The target was an ImmA/IrrE family metallo-endopeptidase from Lacticaseibacillus.

Target sequence: MNDYLTQVLNYAFEHGIGVECSNDFCSDTPCASNPDARRIVINMNFHDQAQLPLQAAHEVGHILNRHSGFMYMFTLLKQGQEAEANRTAFHILVPMFFADTEAEDANSQAFMDAFHVPEPLVGMAETEIREYYNQSSKY

Starting minibinder sequence: MSEAVRKLKEVLDKTEDPELRDFVEKTIEAAEEQGEDDPMFAVMLARLAAPDVPVSKVSELIRLLKAL

Here is the predicted structure of the unmutated complex.
């Protein structure tokens, strides 16, 4: 299992989120969540294994933001709820990736490459990386 | 009728195991409620709603759908 995926799953557990890892779905079936039940299914057969931590963190984001009424692989409220879920996903992943990296050594492209961040989300990820170092900087 | 529901009903017509039939029916319900057109996504949604179903039955439905 990917080390970052393990860390996201531990994060989910600490927040009372149930996770099932399945090896049976198709290679193109994304991860999904039921926020009302606080449960996630992770497709371990997904063709882009490097992206699984981002998919998992995104689904955790739907649950933490209380996006109720639907189960997610696709949201009916695409911009509002999806943007909230993505921001939460980066709030989870950015500290995990950069935990031992000083701001002067931080490489945002390395983050994008590690998680296969989709091009439309790169700007948000860069913003969250910048915010992380602004908030965690020593006074 | 969505493509997901059509394929799921095809599986239902071929299945005699009551426990598997029950899960297929739950998968049809999930597909209808969410407007889902992909039967594989419908299975994942149904699994999220029914965690007590034996993993072997979920796997069997997935295999039957792949065989269509």
């Amino acid at each position: 299992m990917n080390d970052y995926l393990t860390q996201v799953l531990n994060y989910a557990f600490e927040h009372g989120i149930g996770v099932e890892c399945s090896n049976d779905f198709c290679s193109d079936t994304p991860c999904a969540s039921n926020p009302d039940a606080r449960r996630i299914v992770i497709n371990m057969n997904f063709h882009d294994q490097a992206q699984l931590p981002l998919q998992a963190a995104h689904e955790v984001g739907h649950i933490l933001n209380r996006h109720s009424g639907f189960m997610y692989m696709f949201t009916l409220l695409k911009q509002g709820q999806e943007a909230e879920a993505n921001r939460t996903a980066f709030h989870i992943l950015v500290p995990m990736f950069f935990a031992d990296t000083e701001a002067e050594d931080a490489n945002s492209q390395a983050f994008m490459d590690a998680f296969h961040v989709p091009e439309p989300l790169v700007g948000m990820a860069e913003t969250e990386i910048r915010e992380y170092y602004n908030q965690s900087s020593k006074y | 009728m969505s493509e997901a529901v059509r394929k799921l009903k095809e599986v239902l017509d071929k299945t005699e195991d009551p426990e598997l039939r029950d899960f297929v029916e739950k998968t049809i319900e999930a597909a209808e409620e969410q407007g889902e057109d992909d039967p594989m996504f419908a299975v994942m949604l149904a699994r999220l709603a029914a965690p007590d179903v034996p993993v072997s039955k979920v796997s069997e439905l997935i295999r039957l759908l792949k065989a269509l």

All structures and outcomes reported here are predictions from a structural model, unverified by experiment.

## Mutant 1

Introducing M44I/P51W/S59N/I62R gave a large decline in predicted binding. In the starting design, Met44 of helix 3 lay against the target's Phe25, Thr29, Pro30, Cys31, Ala32 and Val41, while the loop residue Pro51 met target Arg39. In the binder's helix 4, Ser59 hydrogen-bonded to target Asp24, and Ile62 touched Asp24 and Phe25. The mutant could not be placed reliably, although a shorter, branched side chain at 44 and a charge beside Phe25 were plausible liabilities.

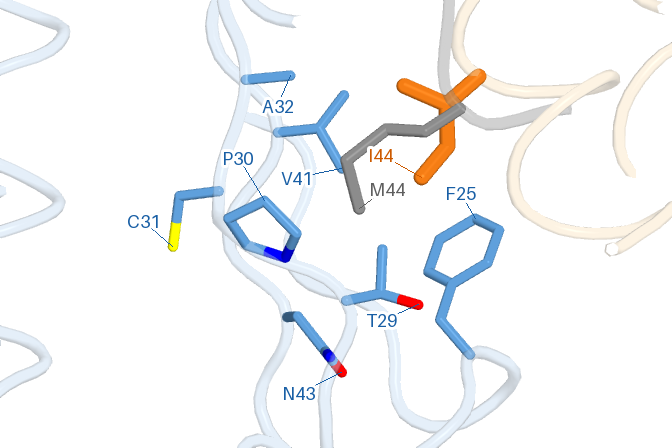
M44I is shown with the old side chain in gray, the new one in orange and target residues, including Phe25, Pro30 and Val41, in blue. Throughout, dashed lines are the polar contacts of just the one model drawn; a bond that most other predictions lack is treated as absent in the text.

## Mutant 2

Swapped into the working design, still the starting sequence, L45S/R47K/I62F severely impaired modelled binding. The binder's Leu45 had rested on target Met71, and its Arg47 had formed a salt bridge with target Glu20. Serine offers little nonpolar surface, lysine keeps the charge but changes its geometry, and phenylalanine adds bulk at 62. No dependable complex emerged to distinguish these effects.

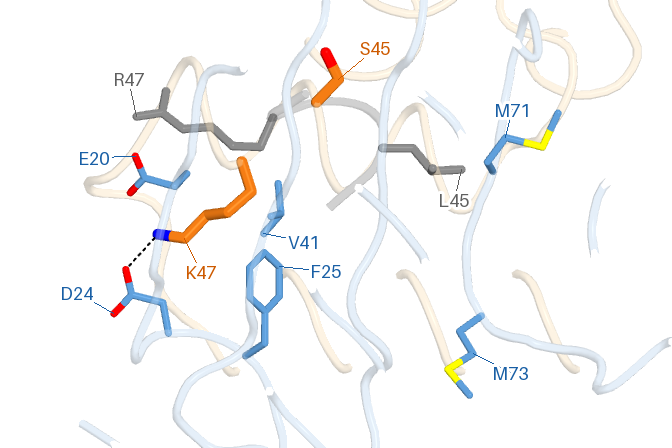
R47K and L45S are shown near target Glu20, Met71 and Met73.

## Mutant 3

The effect of F41Y/S59V was to reduce predicted binding. The binder's Phe41 had contacted target Thr29, Pro30 and Met73, whereas tyrosine met Pro30 and Ala32. Val59 still touched target Asp24 but could not hydrogen-bond to it. Target Met71 also lost its contact with binder Leu45 and its backbone hydrogen bond to Gln34 of helix 2, suggesting a disturbance beyond the mutated sites.

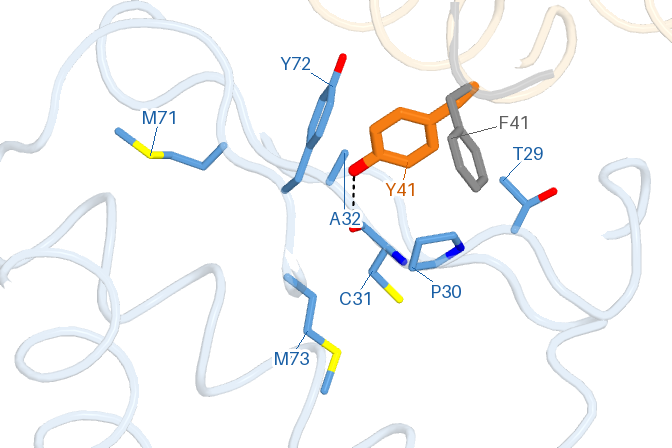
F41Y is shown with target Thr29, Pro30, Ala32 and Met73.

## Mutant 4

As far as modelled binding was concerned, M40Y/F41Y/R47N/K66W was highly detrimental. The binder's Met40 had lain against target Phe25 and Cys26, and its Lys66 had hydrogen-bonded to the backbone of target Asp24. The mutant's position was uncertain, but asparagine could not retain the salt bridge from 47, and the new aromatic side chains may have crowded the interface.

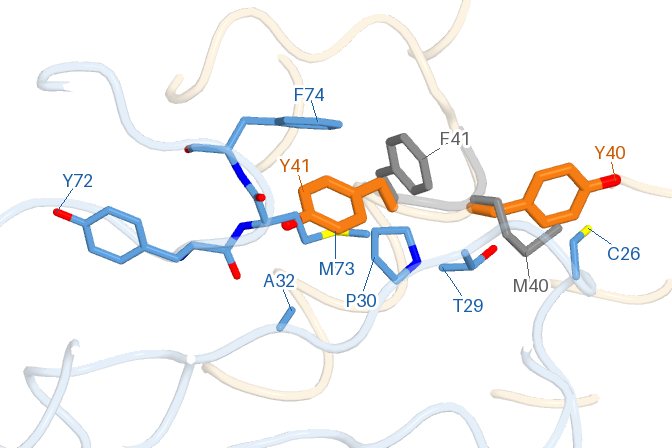
F41Y and M40Y are overlaid on the earlier design's pose, near target Cys26, Pro30 and Met73.

## Mutant 5

In silico, the affinity of Q34A/M44A/A49M/K66R fell far below that of the working design, and no reliable binding mode was found. Alanine removed both the side chain with which binder Gln34 had reached target Phe70 and Met71 and most of the widely engaged Met44. Conversely, methionine added bulk where binder Ala49 had sat against Met71. Arginine preserved the charge at 66.

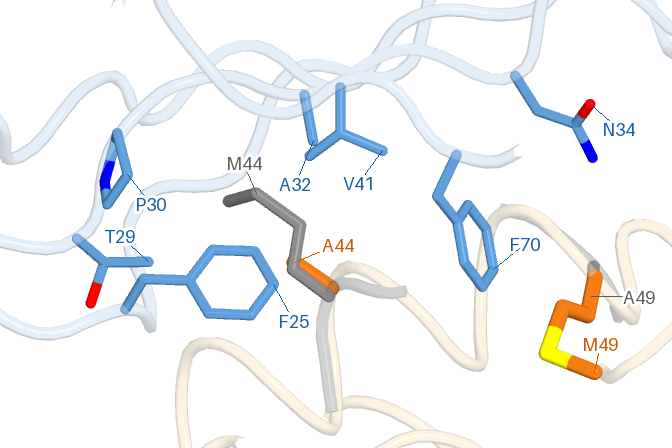
M44A and A49M are shown with target Phe25, Ala32, Val41 and Phe70.

## Mutant 6

Introducing L45Y/L48I improved predicted binding. The binder's Tyr45 kept the leucine's contact with target Met71 and extended to Met73, consistent with the favorable packing of aromatic rings against methionine. Binder Leu48 had lain across target Ala32, Ser33, Asn34, Arg39, Ile40 and Val41. Isoleucine gave up Arg39 and Ile40 but gained Met71 and a backbone hydrogen bond to Asn34.

The improvement came despite the loss of binder Gln34's hydrogen bond and of Met44's contacts with target Pro30 and Cys31. Both mutations were carried into the working design.

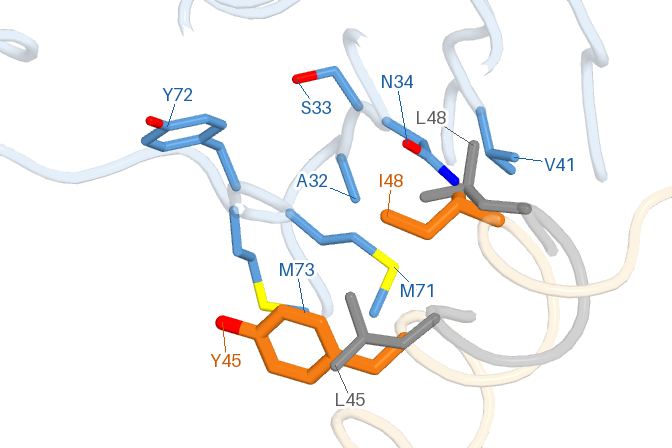
L48I and L45Y are shown with target Ala32, Asn34, Met71 and Met73.

## Mutant 7

Swapped into the new working design, M44I/Y45N/I48L greatly weakened computed binding. The binder's Met44 had been reaching target Phe25, Thr29, Ala32, Val41 and Met73, but isoleucine reached only Phe25. Asn45 made no lasting contact, and binder Ala49 parted from target Met71. Leu48 resumed its original contacts, without the backbone hydrogen bond. The reduced packing at 44 and 45 seemed the likeliest cause.

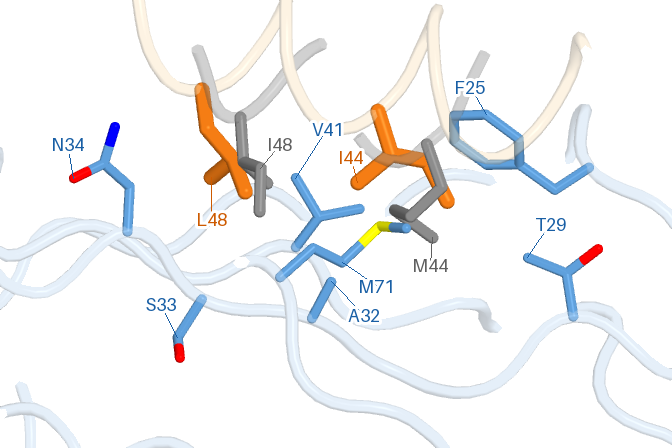
I48L and M44I are shown with target Phe25, Ala32, Asn34 and Val41.

## Mutant 8

What M40F/F41H/M44Y/I48N did was to lower predicted binding sharply, leaving no well-defined complex. Rigid rings replaced the binder's flexible methionines at 40 and 44, while more polar residues replaced Phe41 and Ile48. Since the old side chains had covered largely nonpolar target residues, including Cys26, Pro30, Ala32 and Val41, both shape and polarity may have been mismatched.

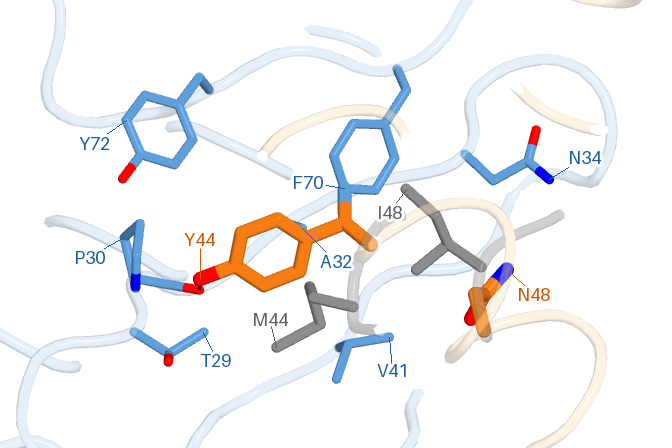
M44Y and I48N are shown with target Pro30, Ala32, Asn34 and Val41.

## Mutant 9

For modelled binding to the target, M40L/F41S/M44F was strongly unfavorable, and the binder's placement was unresolved. Serine removed the ring that had covered target Thr29, Pro30 and Met73. Binder positions 40 and 44 stayed hydrophobic, but leucine and phenylalanine may have followed the surface around target Cys26 and Phe25 less closely than methionine.

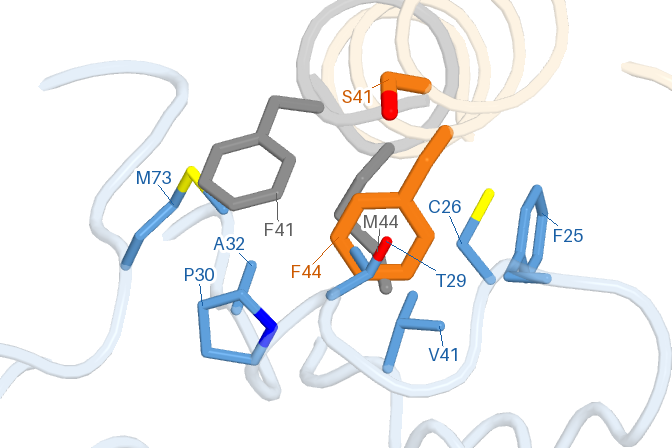
M44F and F41S are shown with target Phe25, Thr29, Pro30 and Met73.

## Mutant 10

The computed affinity of Q34H/Y45Q/I48L/L64R declined steeply relative to the working design. The binder's Gln45 touched target Phe70 instead of Met71 and Met73, and binder Phe41 and Met44 also lost Met73. Leu48 regained its original contacts and added Phe70, but gave up Met71 and the backbone hydrogen bond. His34 lost the glutamine's marginal contact with Met71, and position 64 stayed off the interface. Withdrawal from the two target methionines offered a plausible explanation.

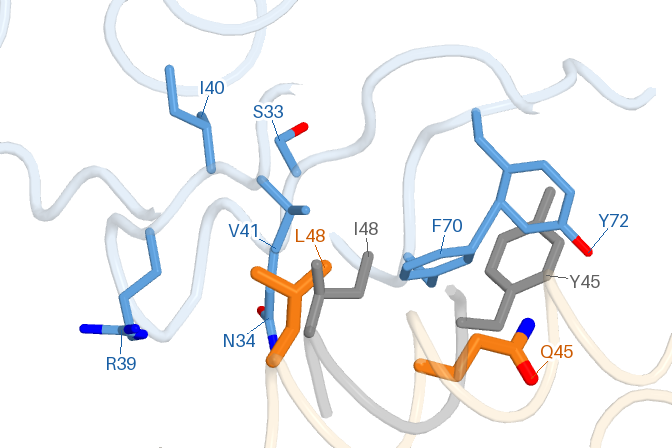
I48L and Y45Q are shown with target Asn34, Val41, Phe70 and Tyr72.

## Mutant 11

Introducing M40P/I48H produced a large drop in predicted binding, with no trustworthy arrangement of the two chains. Proline, which lacks a backbone amide hydrogen, removed the side chain that had touched target Cys26 and may have distorted helix 3. Histidine put a polar ring where the binder's Ile48 had fitted against target Ala32, Val41 and Met71.

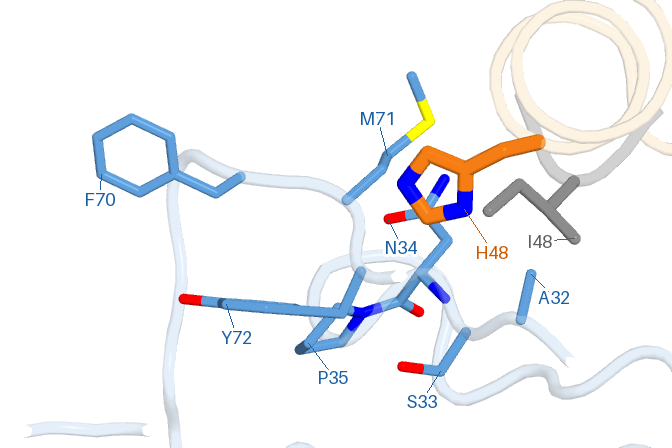
I48H is overlaid on the earlier design's pose, near target Ala32, Asn34 and Met71.

## Mutant 12

Placed in the working design, M40S/V43I/Y45H/P51E markedly impaired modelled binding. The binder's Ser40 kept the contact with target Cys26 and added hydrogen bonds to its backbone and to Thr29, while Ile43 touched Phe25 as valine had. However, binder His45 moved from target Met71 and Met73 to Phe70 and Tyr72, and Glu51 only grazed Ala37 and the Arg39 on which proline had rested. The new hydrogen bonds, including one from the backbone of binder Ile48 to Arg39, apparently did not compensate for the lost packing.

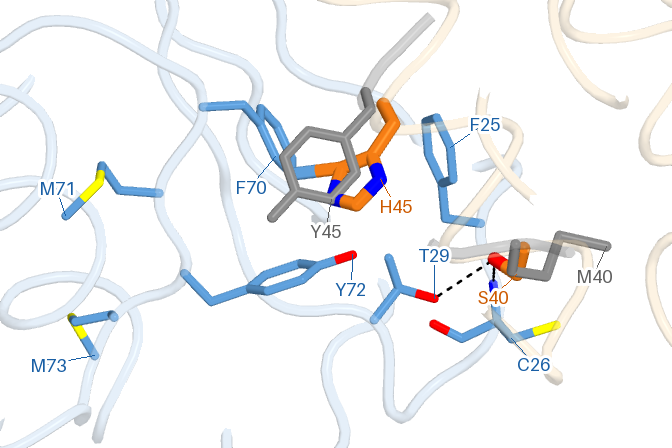
M40S and Y45H are shown with target Cys26, Thr29, Met71 and Tyr72.

## Mutant 13

The effect of F41L/R47N was a severe reduction in predicted binding, and the complex was poorly determined. Leucine shortened the binder side chain that had spanned target Pro30 and Met73. Asparagine removed the charge of binder Arg47, relieving a possible repulsion from target Arg39 but forfeiting the salt bridge to Glu20.

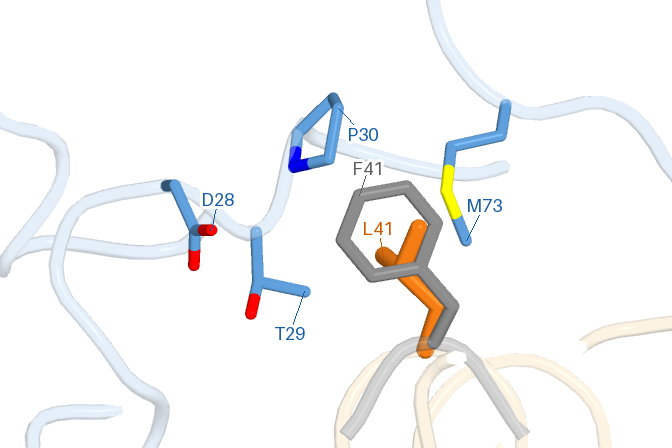
F41L is overlaid on the earlier design's pose, near target Thr29, Pro30 and Met73.

## Mutant 14

As far as computed binding went, F41L/R47K was also very detrimental, again without a reliable placement. A positive charge at binder position 47 was therefore insufficient to rescue a design carrying Leu41. Either leucine suited target Pro30 and Met73 poorly, or Glu20 paired best with arginine's guanidinium group, or both.

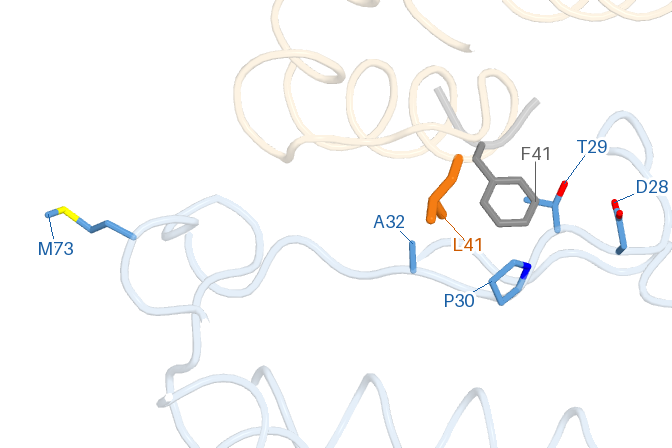
F41L is shown with target Asp28, Thr29, Pro30 and Met73.

## Mutant 15

In silico, the affinity of T27S/Y45W/I48L improved over the working design. The binder's Trp45 retained target Met71 and Met73 and added Tyr72. Leu48 lost the isoleucine's contact with target Val41 but kept the others, including the backbone hydrogen bond to Asn34, and position 27 in helix 2 remained away from the target. The broader indole ring was a plausible source of the gain, although it was not tested alone. All three mutations were retained.

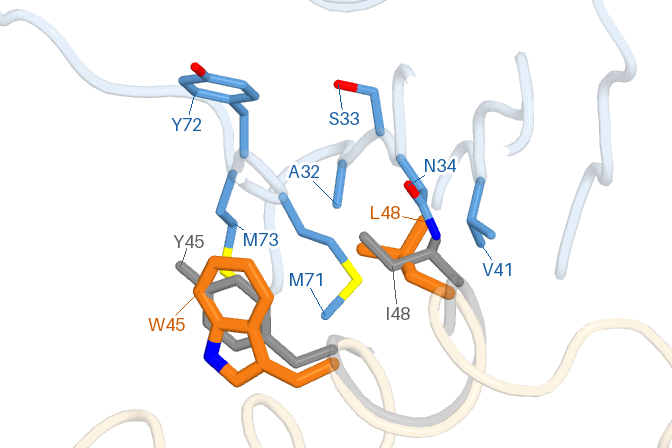
I48L and Y45W are shown with target Asn34, Met71, Tyr72 and Met73.

## Mutant 16

Introducing L8A/T15V/E16K/F41M brought an improvement in predicted binding. Binder position 8, in helix 1, and loop positions 15 and 16 made no persistent target contact before or after. Met41 kept target Pro30 and Met73 but released Thr29. Elsewhere, binder Leu48 gained target Ile40, binder Met44 lost Thr29 and Met73, and binder Asp38 no longer lay near the similarly charged target Asp28. Relief of that repulsion may have helped, but the contacts did not clearly explain the gain. This mutant became the working design.

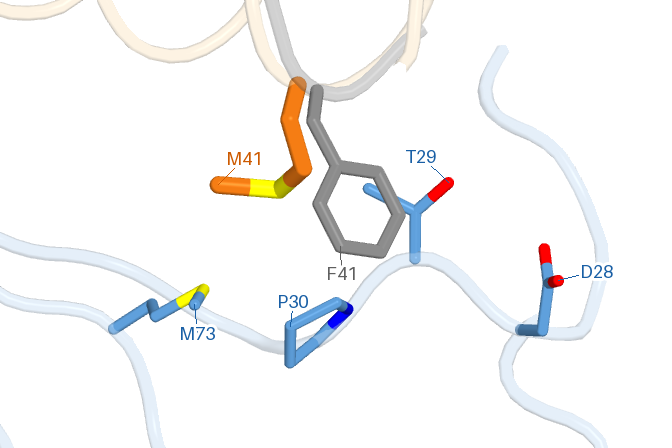
F41M is shown with target Asp28, Thr29, Pro30 and Met73.

## Mutant 17

Swapped into the working design, L48Q/A49L/K66S greatly diminished modelled binding and gave no dependable complex. Glutamine introduced a polar amide where the binder's Leu48 had met target Ala32, Ile40, Val41 and Met71. Leucine at 49 may have crowded Met71, and serine at 66 was probably too short to reach the backbone of target Asp24.

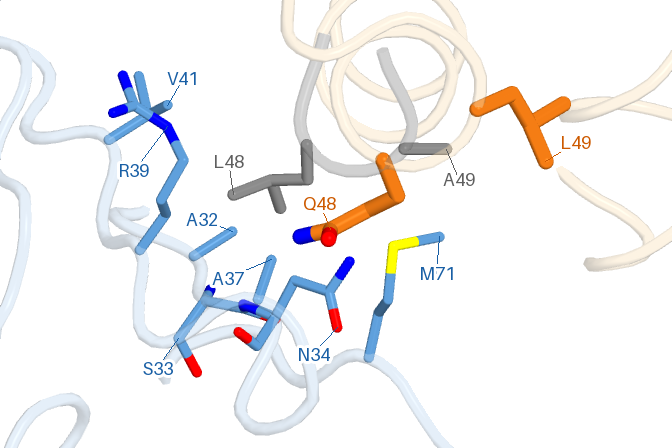
L48Q and A49L are overlaid on the earlier design's pose, near target Ala32, Val41 and Met71.

## The final design

Mutant 16 was the best design overall, with a confidently modelled interface and predicted binding far better than at the start. It differed from the starting sequence by L8A/T15V/E16K/T27S/F41M/L45W.

Final sequence: MSEAVRKAKEVLDKVKDPELRDFVEKSIEAAEEQGEDDPMMAVMWARLAAPDVPVSKVSELIRLLKAL

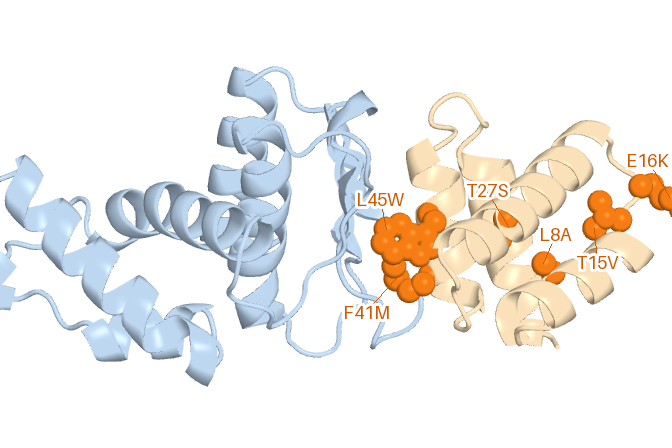
The final complex is shown with the target in pale blue, the binder in pale orange and side chains that differ from the start as orange spheres.

The predictions favored a largely hydrophobic face on the binder's helix 3. Position 45 was best served by a large aromatic residue, tyrosine or tryptophan, against target Met71 and Met73. Position 48 suited leucine or isoleucine, lying across the target strands around Ala32 and Val41, with a backbone hydrogen bond to Asn34. Methionine was preferred at 44, against target Phe25, Ala32 and Val41, and at 40, against Phe25 and Cys26. Position 41 accommodated phenylalanine or methionine against target Pro30 and Met73.

Around this core, the favored designs kept binder Arg47 paired with target Glu20, a small Ala49 against Met71, Val43 against Phe25 and Pro51 against Arg39. From helix 4, Ser59 and Lys66 hydrogen-bonded to target Asp24, while Ile62 rested on Asp24 and Phe25.

The predictions disfavored designs with smaller polar residues at 45, polar residues at 48, replacements for Met40, Met44 or Arg47, or added bulk at 49. Because every mutant combined several mutations, these preferences were inferred from recurring patterns and were not established for any single position.